# Mutating a minibinder against an actinomycete N-acetyltransferase domain

A tryptophan stands out in this site, on a helix that mixes hydrophobic side chains with arginines. It belongs to the target, an N-acetyltransferase domain-containing protein from Actinomycetes.

Target sequence: MVELVVVERGDELGEGYRRRITEVYVRSFAADFVAFSRDTGKLADAFEHMLLLERFYIALVDGEPAGLASLTEGDQTLFAPRWPEIRRHLGLVRGLLGYAVIRRWFMRTSDGARPGLAEIGFVATEPVHQGRGVATALLRHLLALPGYREYVLEDIKDTNTPALGLYAKLGFTVYKRRKVRFARRAGFTELVSMKLMQGSPSQPGGGGGTGSGWPGQQQP

Starting 85-residue binder: DDDDDADSRLERRLFRRFYLVFDAFEALMFSDDDDEDEEDEAEEELREEFKDDDDDDDEFIDFMVSAGREAVRSHLSRNWTSDDL

The two are predicted to dock like this:
Amino acid sequence: MVELVVVERGDELGEGYRRRITEVYVRSFAADFVAFSRDTGKLADAFEHMLLLERFYIALVDGEPAGLASLTEGDQTLFAPRWPEIRRHLGLVRGLLGYAVIRRWFMRTSDGARPGLAEIGFVATEPVHQGRGVATALLRHLLALPGYREYVLEDIKDTNTPALGLYAKLGFTVYKRRKVRFARRAGFTELVSMKLMQGSPSQPGGGGGTGSGWPGQQQP
Amino acid sequence: DDDDDADSRLERRLFRRFYLVFDAFEALMFSDDDDEDEEDEAEEELREEFKDDDDDDDEFIDFMVSAGREAVRSHLSRNWTSDDL
């Protein structure tokens, strides 16, 4: 049993963690990146430069990165890709596909930006650490951050039952559904968006905690 | 350098073509039309349109259109959460 999950923002961990954070990212989403490369080492080479570490929160288990989640507000993006670096590692054809996908979807900002609103995305746990509450710890940390009163999760595939279940247990509720055509070919029917409203942006989520502590801290 | 300029033009053109493919298939994913053949027809129309341009190899165009179609299906989801947590 993993005893302690420590959550830190990627830039606070520092550049010495950049490669390991990138490796968690590419391994966790390897199946989604097969069109770019099946070699996660090559994917890490291509993507390492582009992660904006201040946008990612990293779960550490025994000092090692075990999971991550992204957090953005306003017009913030998660990545700053450089085409020469993508091309160098993935080549012209697969590199252009990857660069175009990153620019089109990975860097897209939320439509409803407003003060106090944060968007959570790219939530993952390393396979060897799954089933140990890592993602829950990540999300509870994000929900306790000061300055946000509303959190959104945009466009979750309706077939991602584990994610939808986790978010519901944390207090997120569905606020938008977008039906897609060609569900048989697409492998899903709807994109589901969820949100969680909190009381004060400087306090943990409403309905439970006191304003005097972080999640999991209680008065005696 | 003219060679550098020509390479940059090629890369920008191919990048824009991926975006055209993305736009076409993403629009179909959310349109009111209900005919699955429409997606296949759009794919063939894009292939024919791009192949009328003598500058590109037909095999590369075929890859671009099919990979772009699949990219739309794979990346419409904005919130990427691992299947296992």

That tryptophan, target Trp105, met the binder's first and third helices. An acidic binder stretch faced target Arg181 and Arg185, while the binder's tail followed the target strand around Val123. Nothing here was measured; every structure and outcome is a prediction. A script chose the mutations, applying each set to the current lead binder.

## Ser74→Thr + His75→Phe + Trp80→Arg + Asp83→Arg

With these mutations, the binder was predicted to bind better than the start. In helix 3, Phe75 kept histidine's contacts with target Val101, Trp105 and Phe106 and added Asp32, Phe33 and Phe36, plausibly filling an aromatic pocket. In the tail, Arg80 traded some aromatic packing for a salt bridge to target Asp32, which Thr74 also touched. Binder Arg83 stayed peripheral. No mutation could be credited alone, and all four entered the current lead.

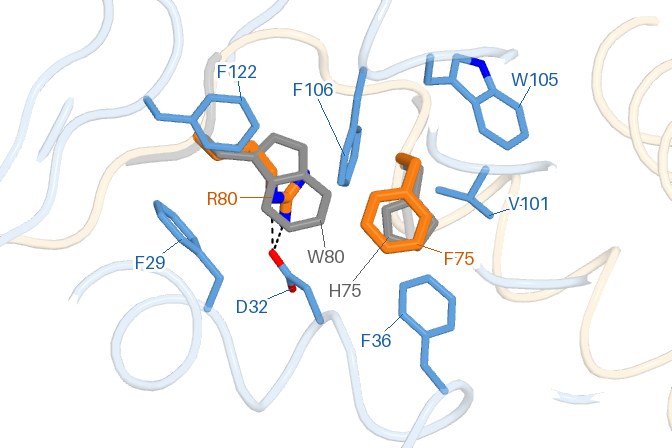
Trp80→Arg and His75→Phe near target Asp32, Phe36 and Trp105, with old side chains gray, new ones orange and target residues blue. Throughout, dashed lines are the polar contacts of just the one model drawn; some don't hold up in repeat predictions, and the text doesn't count them.

## Phe22→Val + Leu28→Lys + Asp33→Trp

Per the model, this trio probably impaired recognition severely. In helix 1, Phe22 had spanned target Leu97, Ala100, Val101, Arg104 and Trp105; valine reached only the last two. The other mutated positions kept their contacts, so I suspect the missing ring.

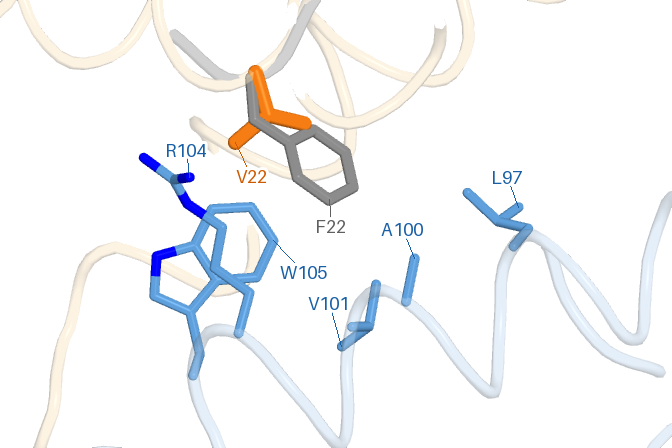
Phe22→Val against target Leu97, Val101 and Trp105.

## Leu10→Ile + Glu36→Ser + Val72→Pro + Leu85→Ile

Here's my read: probably a large loss in predicted affinity. No reliable complex emerged, leaving no new contacts to inspect. Proline may have disrupted helix 3 where Val72 had met target Trp105, and serine could not replace Glu36's salt bridge to target Arg185.

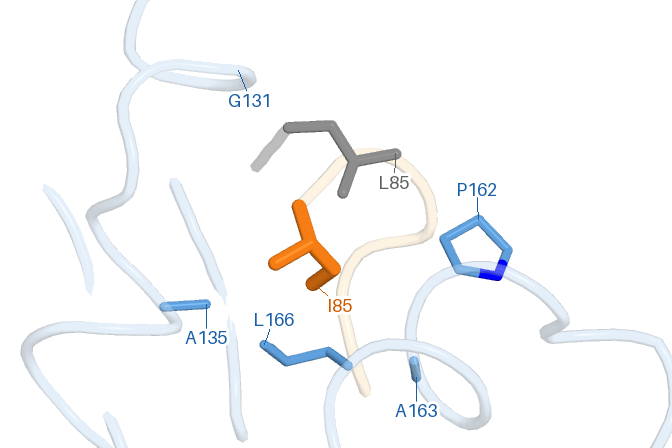
Leu85→Ile near target Gly131, Ala135 and Leu166.

## Leu10→Trp + Asp34→Leu + Arg73→Met

Given this set, the binder was expected to bind about as well as the current lead, which stayed. Trp10 rested on target Leu92, Leu34 on target Arg181, and Met73 reached target Phe182. Losing Asp34's hydrogen bond and binder Asp40's salt bridge may have offset that packing.

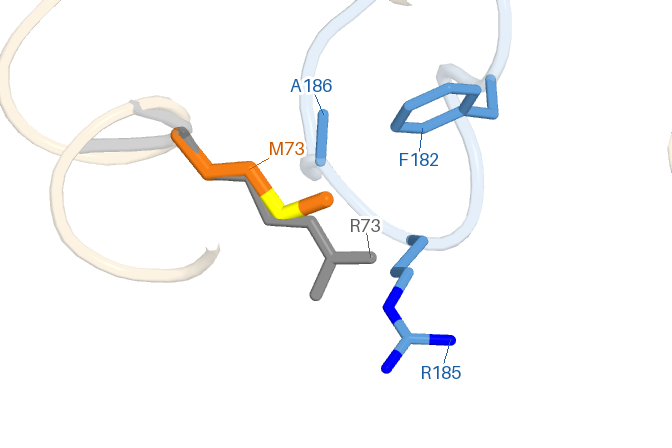
Arg73→Met beside target Phe182, Arg185 and Ala186.

## Phe15→Thr + Phe22→Leu + Glu39→Tyr + Phe75→Asp

The model suggested that these mutations badly impaired recognition. Asp75 put a negative charge into the aromatic pocket, beside target Asp32, and lost target Phe33 and Phe36. Thr15 gave up most packing on the target helix, and Leu22 covered less of it. Charge repulsion and lost hydrophobic contact were both plausible causes.

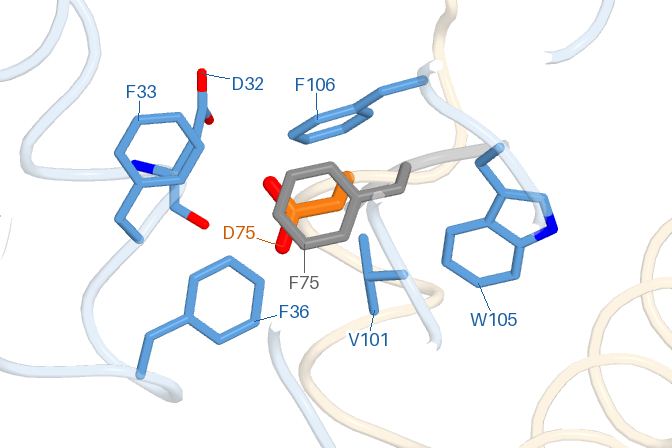
Phe75→Asp among target Asp32, Phe33 and Trp105.

## Asp5→Glu + Glu39→Gln + Ala67→Glu

My read on this prediction: probably no real difference, and nothing was carried forward. In helix 2, Gln39 lost the salt bridge to target Arg185 but still lay against target Phe182, suggesting that the bridge was dispensable. Binder positions 5 and 67 made little or no contact.

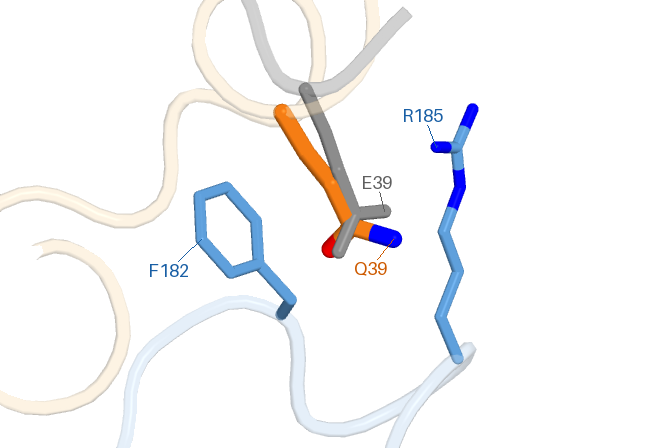
Glu39→Gln beside target Phe182 and Arg185.

## Glu11→Lys + Glu26→Phe + Leu76→Lys + Arg80→Glu

Once these were made, the binder was predicted to bind far worse, and could not be placed with confidence. Binder Glu11, Glu26 and Arg80 had paired with target Arg87, Arg104 and Asp32, respectively. Reversing two of those charges and deleting the other probably spoiled the electrostatic match.

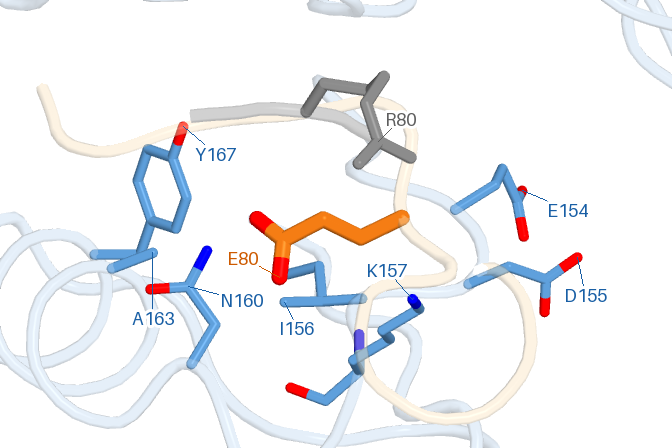
Arg80→Glu, overlaid on the current lead's pose, with target Glu154, Asp155 and Lys157.

## Asp34→Gln + Val72→Ile + Phe75→Ile + Arg78→Trp

Per the model, recognition probably suffered heavily. Ile75 no longer reached target Asp32, Phe33 or Phe36. Trp78 touched target Phe106 but surrendered arginine's salt bridge to target Glu119 and hydrogen bonds to the target backbone at Arg108 and Asp155. Either loss could have mattered.

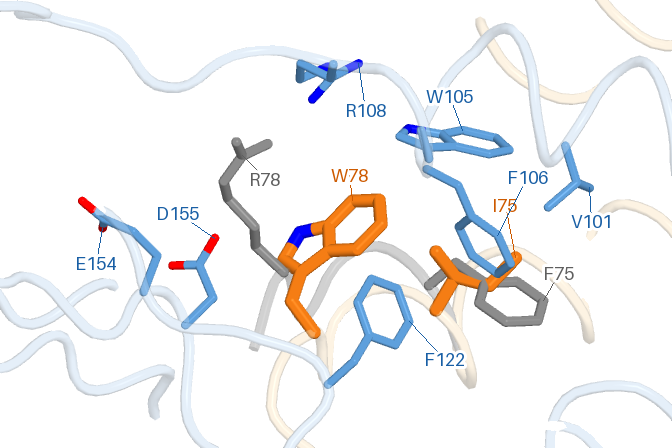
Arg78→Trp and Phe75→Ile near target Trp105, Phe106 and Asp155.

## Phe18→Asn + Phe22→Ile + Arg73→Lys

I read this as a probable steep drop in computed affinity. Asn18 replaced packing on target Leu96 and Leu97 with a hydrogen bond to the backbone. Ile22, like valine earlier, reached only target Arg104 and Trp105. This hydrophobic face apparently needed broader coverage.

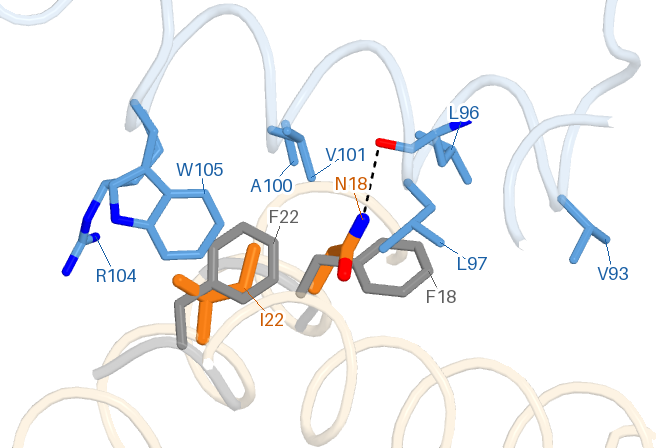
Phe22→Ile and Phe18→Asn facing target Leu96, Leu97 and Trp105.

## Asp5→Pro + Tyr19→Arg + Asn79→Gly + Asp84→Asn

With these four, the binder was modelled as binding about equally well, so the current lead stood. Arg19 only grazed target Arg104. Gly79 lost hydrogen bonds to target Ile120 and Gly121 but kept its backbone pairing with target Glu154. Pro5's new contacts with target Trp83, Leu96 and Tyr99 may have compensated.

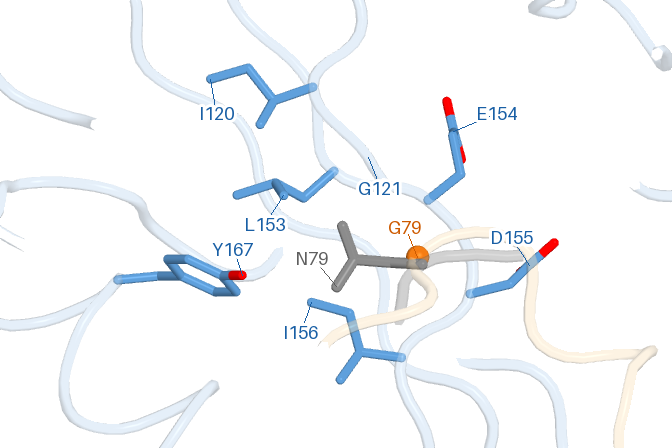
Asn79→Gly near target Ile120, Gly121 and Glu154.

## Glu36→Asp + Asp40→Ser + Arg73→Phe + Asp84→Gly

According to the model, this set probably left recognition intact; it was not adopted. Binder positions 36 and 40 lost their salt bridges to target Arg185, while Phe73 kept packing there without arginine's like charge. Either the effects cancelled or each was small.

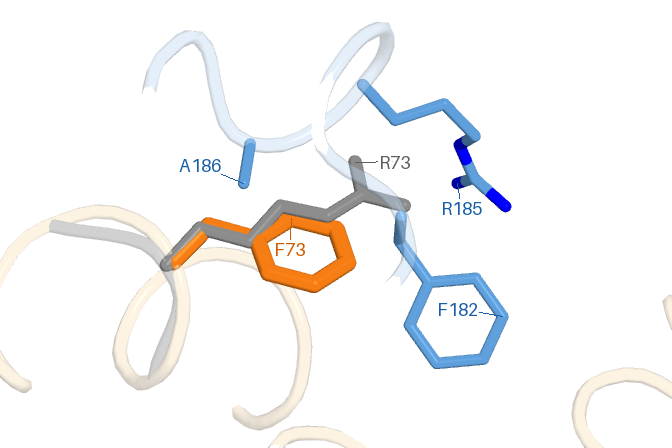
Arg73→Phe beside target Phe182, Arg185 and Ala186.

## Phe15→Tyr + Phe18→Ile + Glu39→Trp

My take: probably no real change in predicted affinity, and the current lead remained. Tyr15 and Ile18 preserved the phenylalanines' contacts around target Leu96, suggesting that hydrophobic bulk sufficed. Trp39 exchanged its salt bridge for packing against target Arg185.

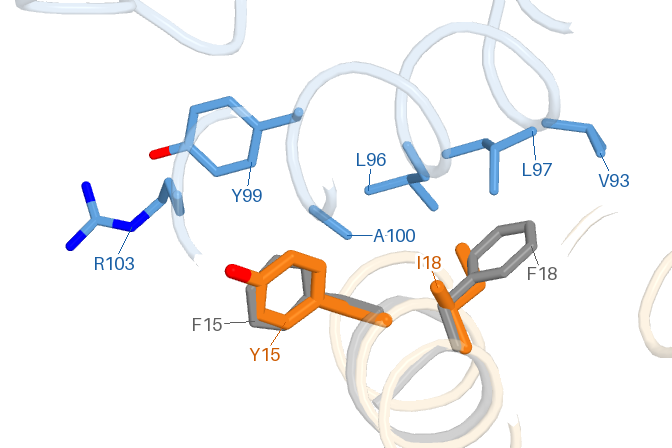
Phe15→Tyr and Phe18→Ile against target Leu96, Leu97 and Tyr99.

## Glu26→Leu + Phe63→Trp + Arg83→Ile

Carrying this trio, the binder was expected to bind about equally well, and the design was set aside. Leu26 lost the salt bridge to target Arg104 but met target Trp105, while Ile83 settled against target Pro162 and Leu166. Nonpolar contact may have balanced the lost charge pair.

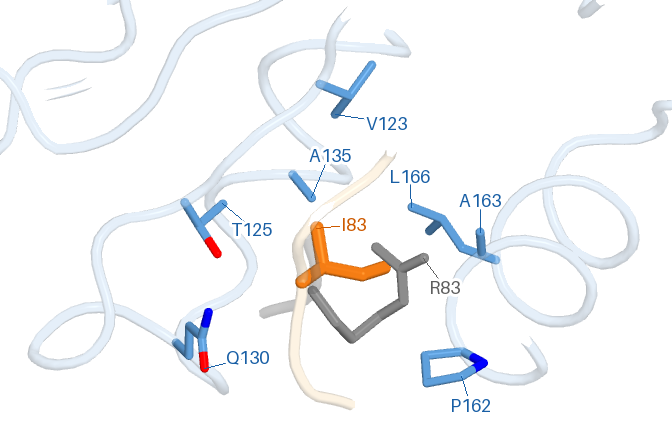
Arg83→Ile near target Pro162, Ala163 and Leu166.

## Tyr19→Arg + Asn79→Gly + Thr81→Ala + Asp84→Asn

Per the model, recognition was probably unchanged, and the current lead held. Three mutations recurred here without binder Pro5, so its compensation seemed unnecessary. Ala81 lost threonine's packing and its hydrogen bond to target Tyr167, yet kept a backbone bond to target Asn160. These tail positions may have relied mainly on their backbone.

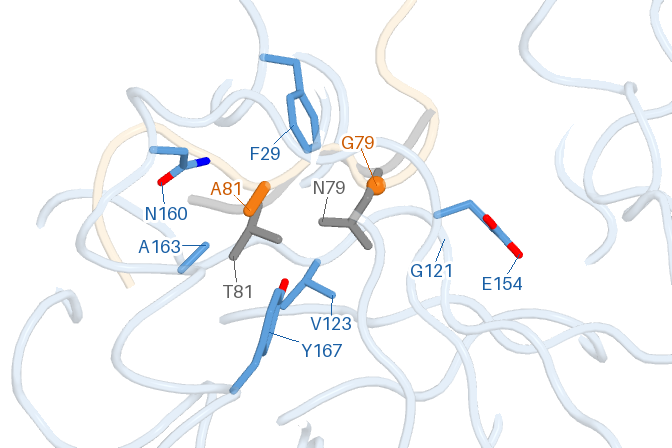
Asn79→Gly and Thr81→Ala near target Glu154, Asn160 and Tyr167.

## Tyr19→Gln + Ser31→Tyr + Ala71→His + Arg83→Tyr

Here's my read: probably a loss in modelled affinity. Gln19 gave up packing on target Ala100 and Arg104, but arginine had done so harmlessly. His71 pressed against target Phe36, Leu97 and Val101 while binder Phe22 lost Leu97, so crowding was possible. The contacts did not settle the cause.

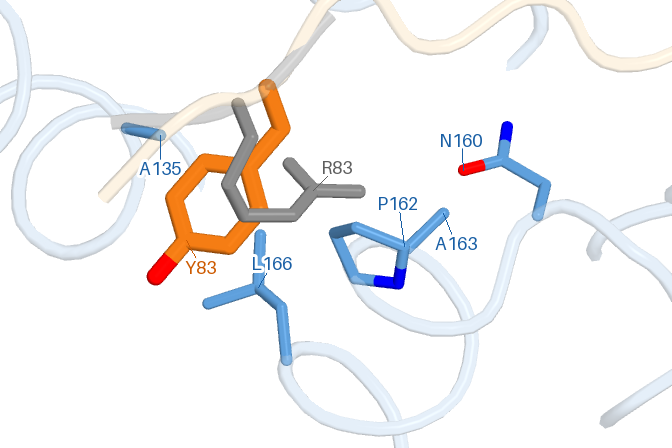
Arg83→Tyr near target Asn160, Pro162 and Leu166.

## Asp33→Ser + Arg73→Tyr + Ser82→Gln

With these mutations, the binder was predicted to bind better, and it became the current lead. Gln82 kept serine's backbone pairing with target Val123 and added hydrogen bonds to the backbone of target Ser28 and Thr125, plus packing on Ser28 and Phe29. Tyr73 lay against target Arg185 without a like charge, and Ser33's backbone bonded to target Arg181. Earlier designs with an uncharged position 73 had only tied, so I lean toward glutamine's longer reach, though it was never isolated.

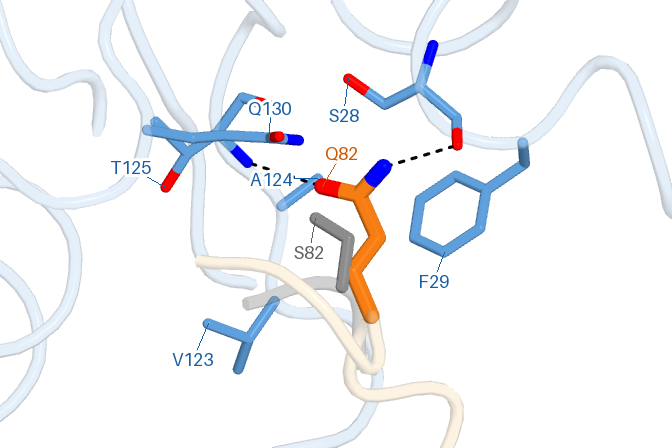
Ser82→Gln among target Ser28, Phe29 and Thr125.

## Leu10→Trp + Glu26→Phe + Asp35→His

The model indicated that this set probably impaired recognition. Glu26 had bridged target Arg104 and Arg108, whereas phenylalanine merely brushed the surface, without the Trp105 packing that leucine had found. Binder Trp10 and His35 kept their predecessors' contacts, making position 26 the likeliest cause.

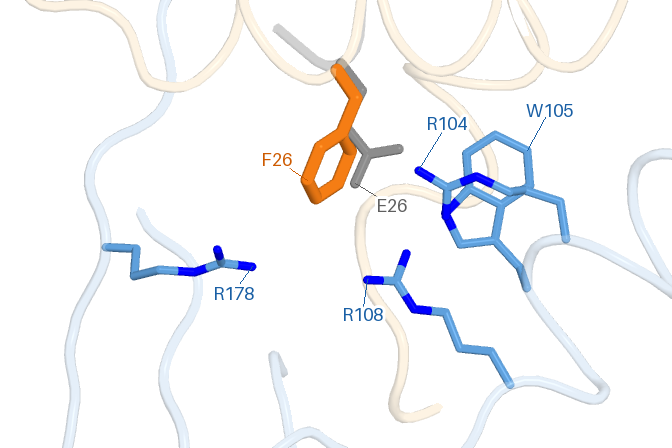
Glu26→Phe near target Arg104, Trp105 and Arg108.

## What this target wants

The best predicted design combined Asp33→Ser + Arg73→Tyr + Ser74→Thr + His75→Phe + Trp80→Arg + Ser82→Gln + Asp83→Arg.

Final sequence: DDDDDADSRLERRLFRRFYLVFDAFEALMFSDSDDEDEEDEAEEELREEFKDDDDDDDEFIDFMVSAGREAVYTFLSRNRTQRDL

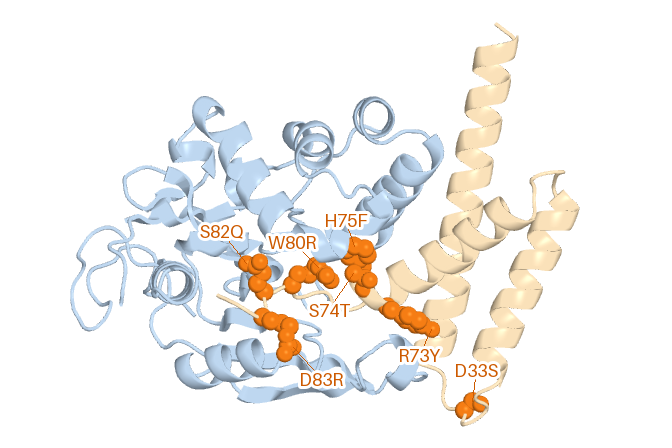
The final complex, with the target pale blue, the binder pale orange and side chains that differ from the start as orange spheres.

The predictions favored phenylalanine at binder positions 22 and 75, around target Trp105, with hydrophobic bulk at binder 15 and 18. In the tail they favored long polar side chains: Arg78 for target Glu119, Arg80 for target Asp32, and Gln82 for the target backbone. Binder positions 39, 73, 79 and 84 tolerated variety.

Designs fared worse in prediction when they shrank those two phenylalanines, reversed paired charges, put proline into helix 3 or removed Glu26's salt bridges without replacement packing. Since mutations always came in groups, each preference remains an inference.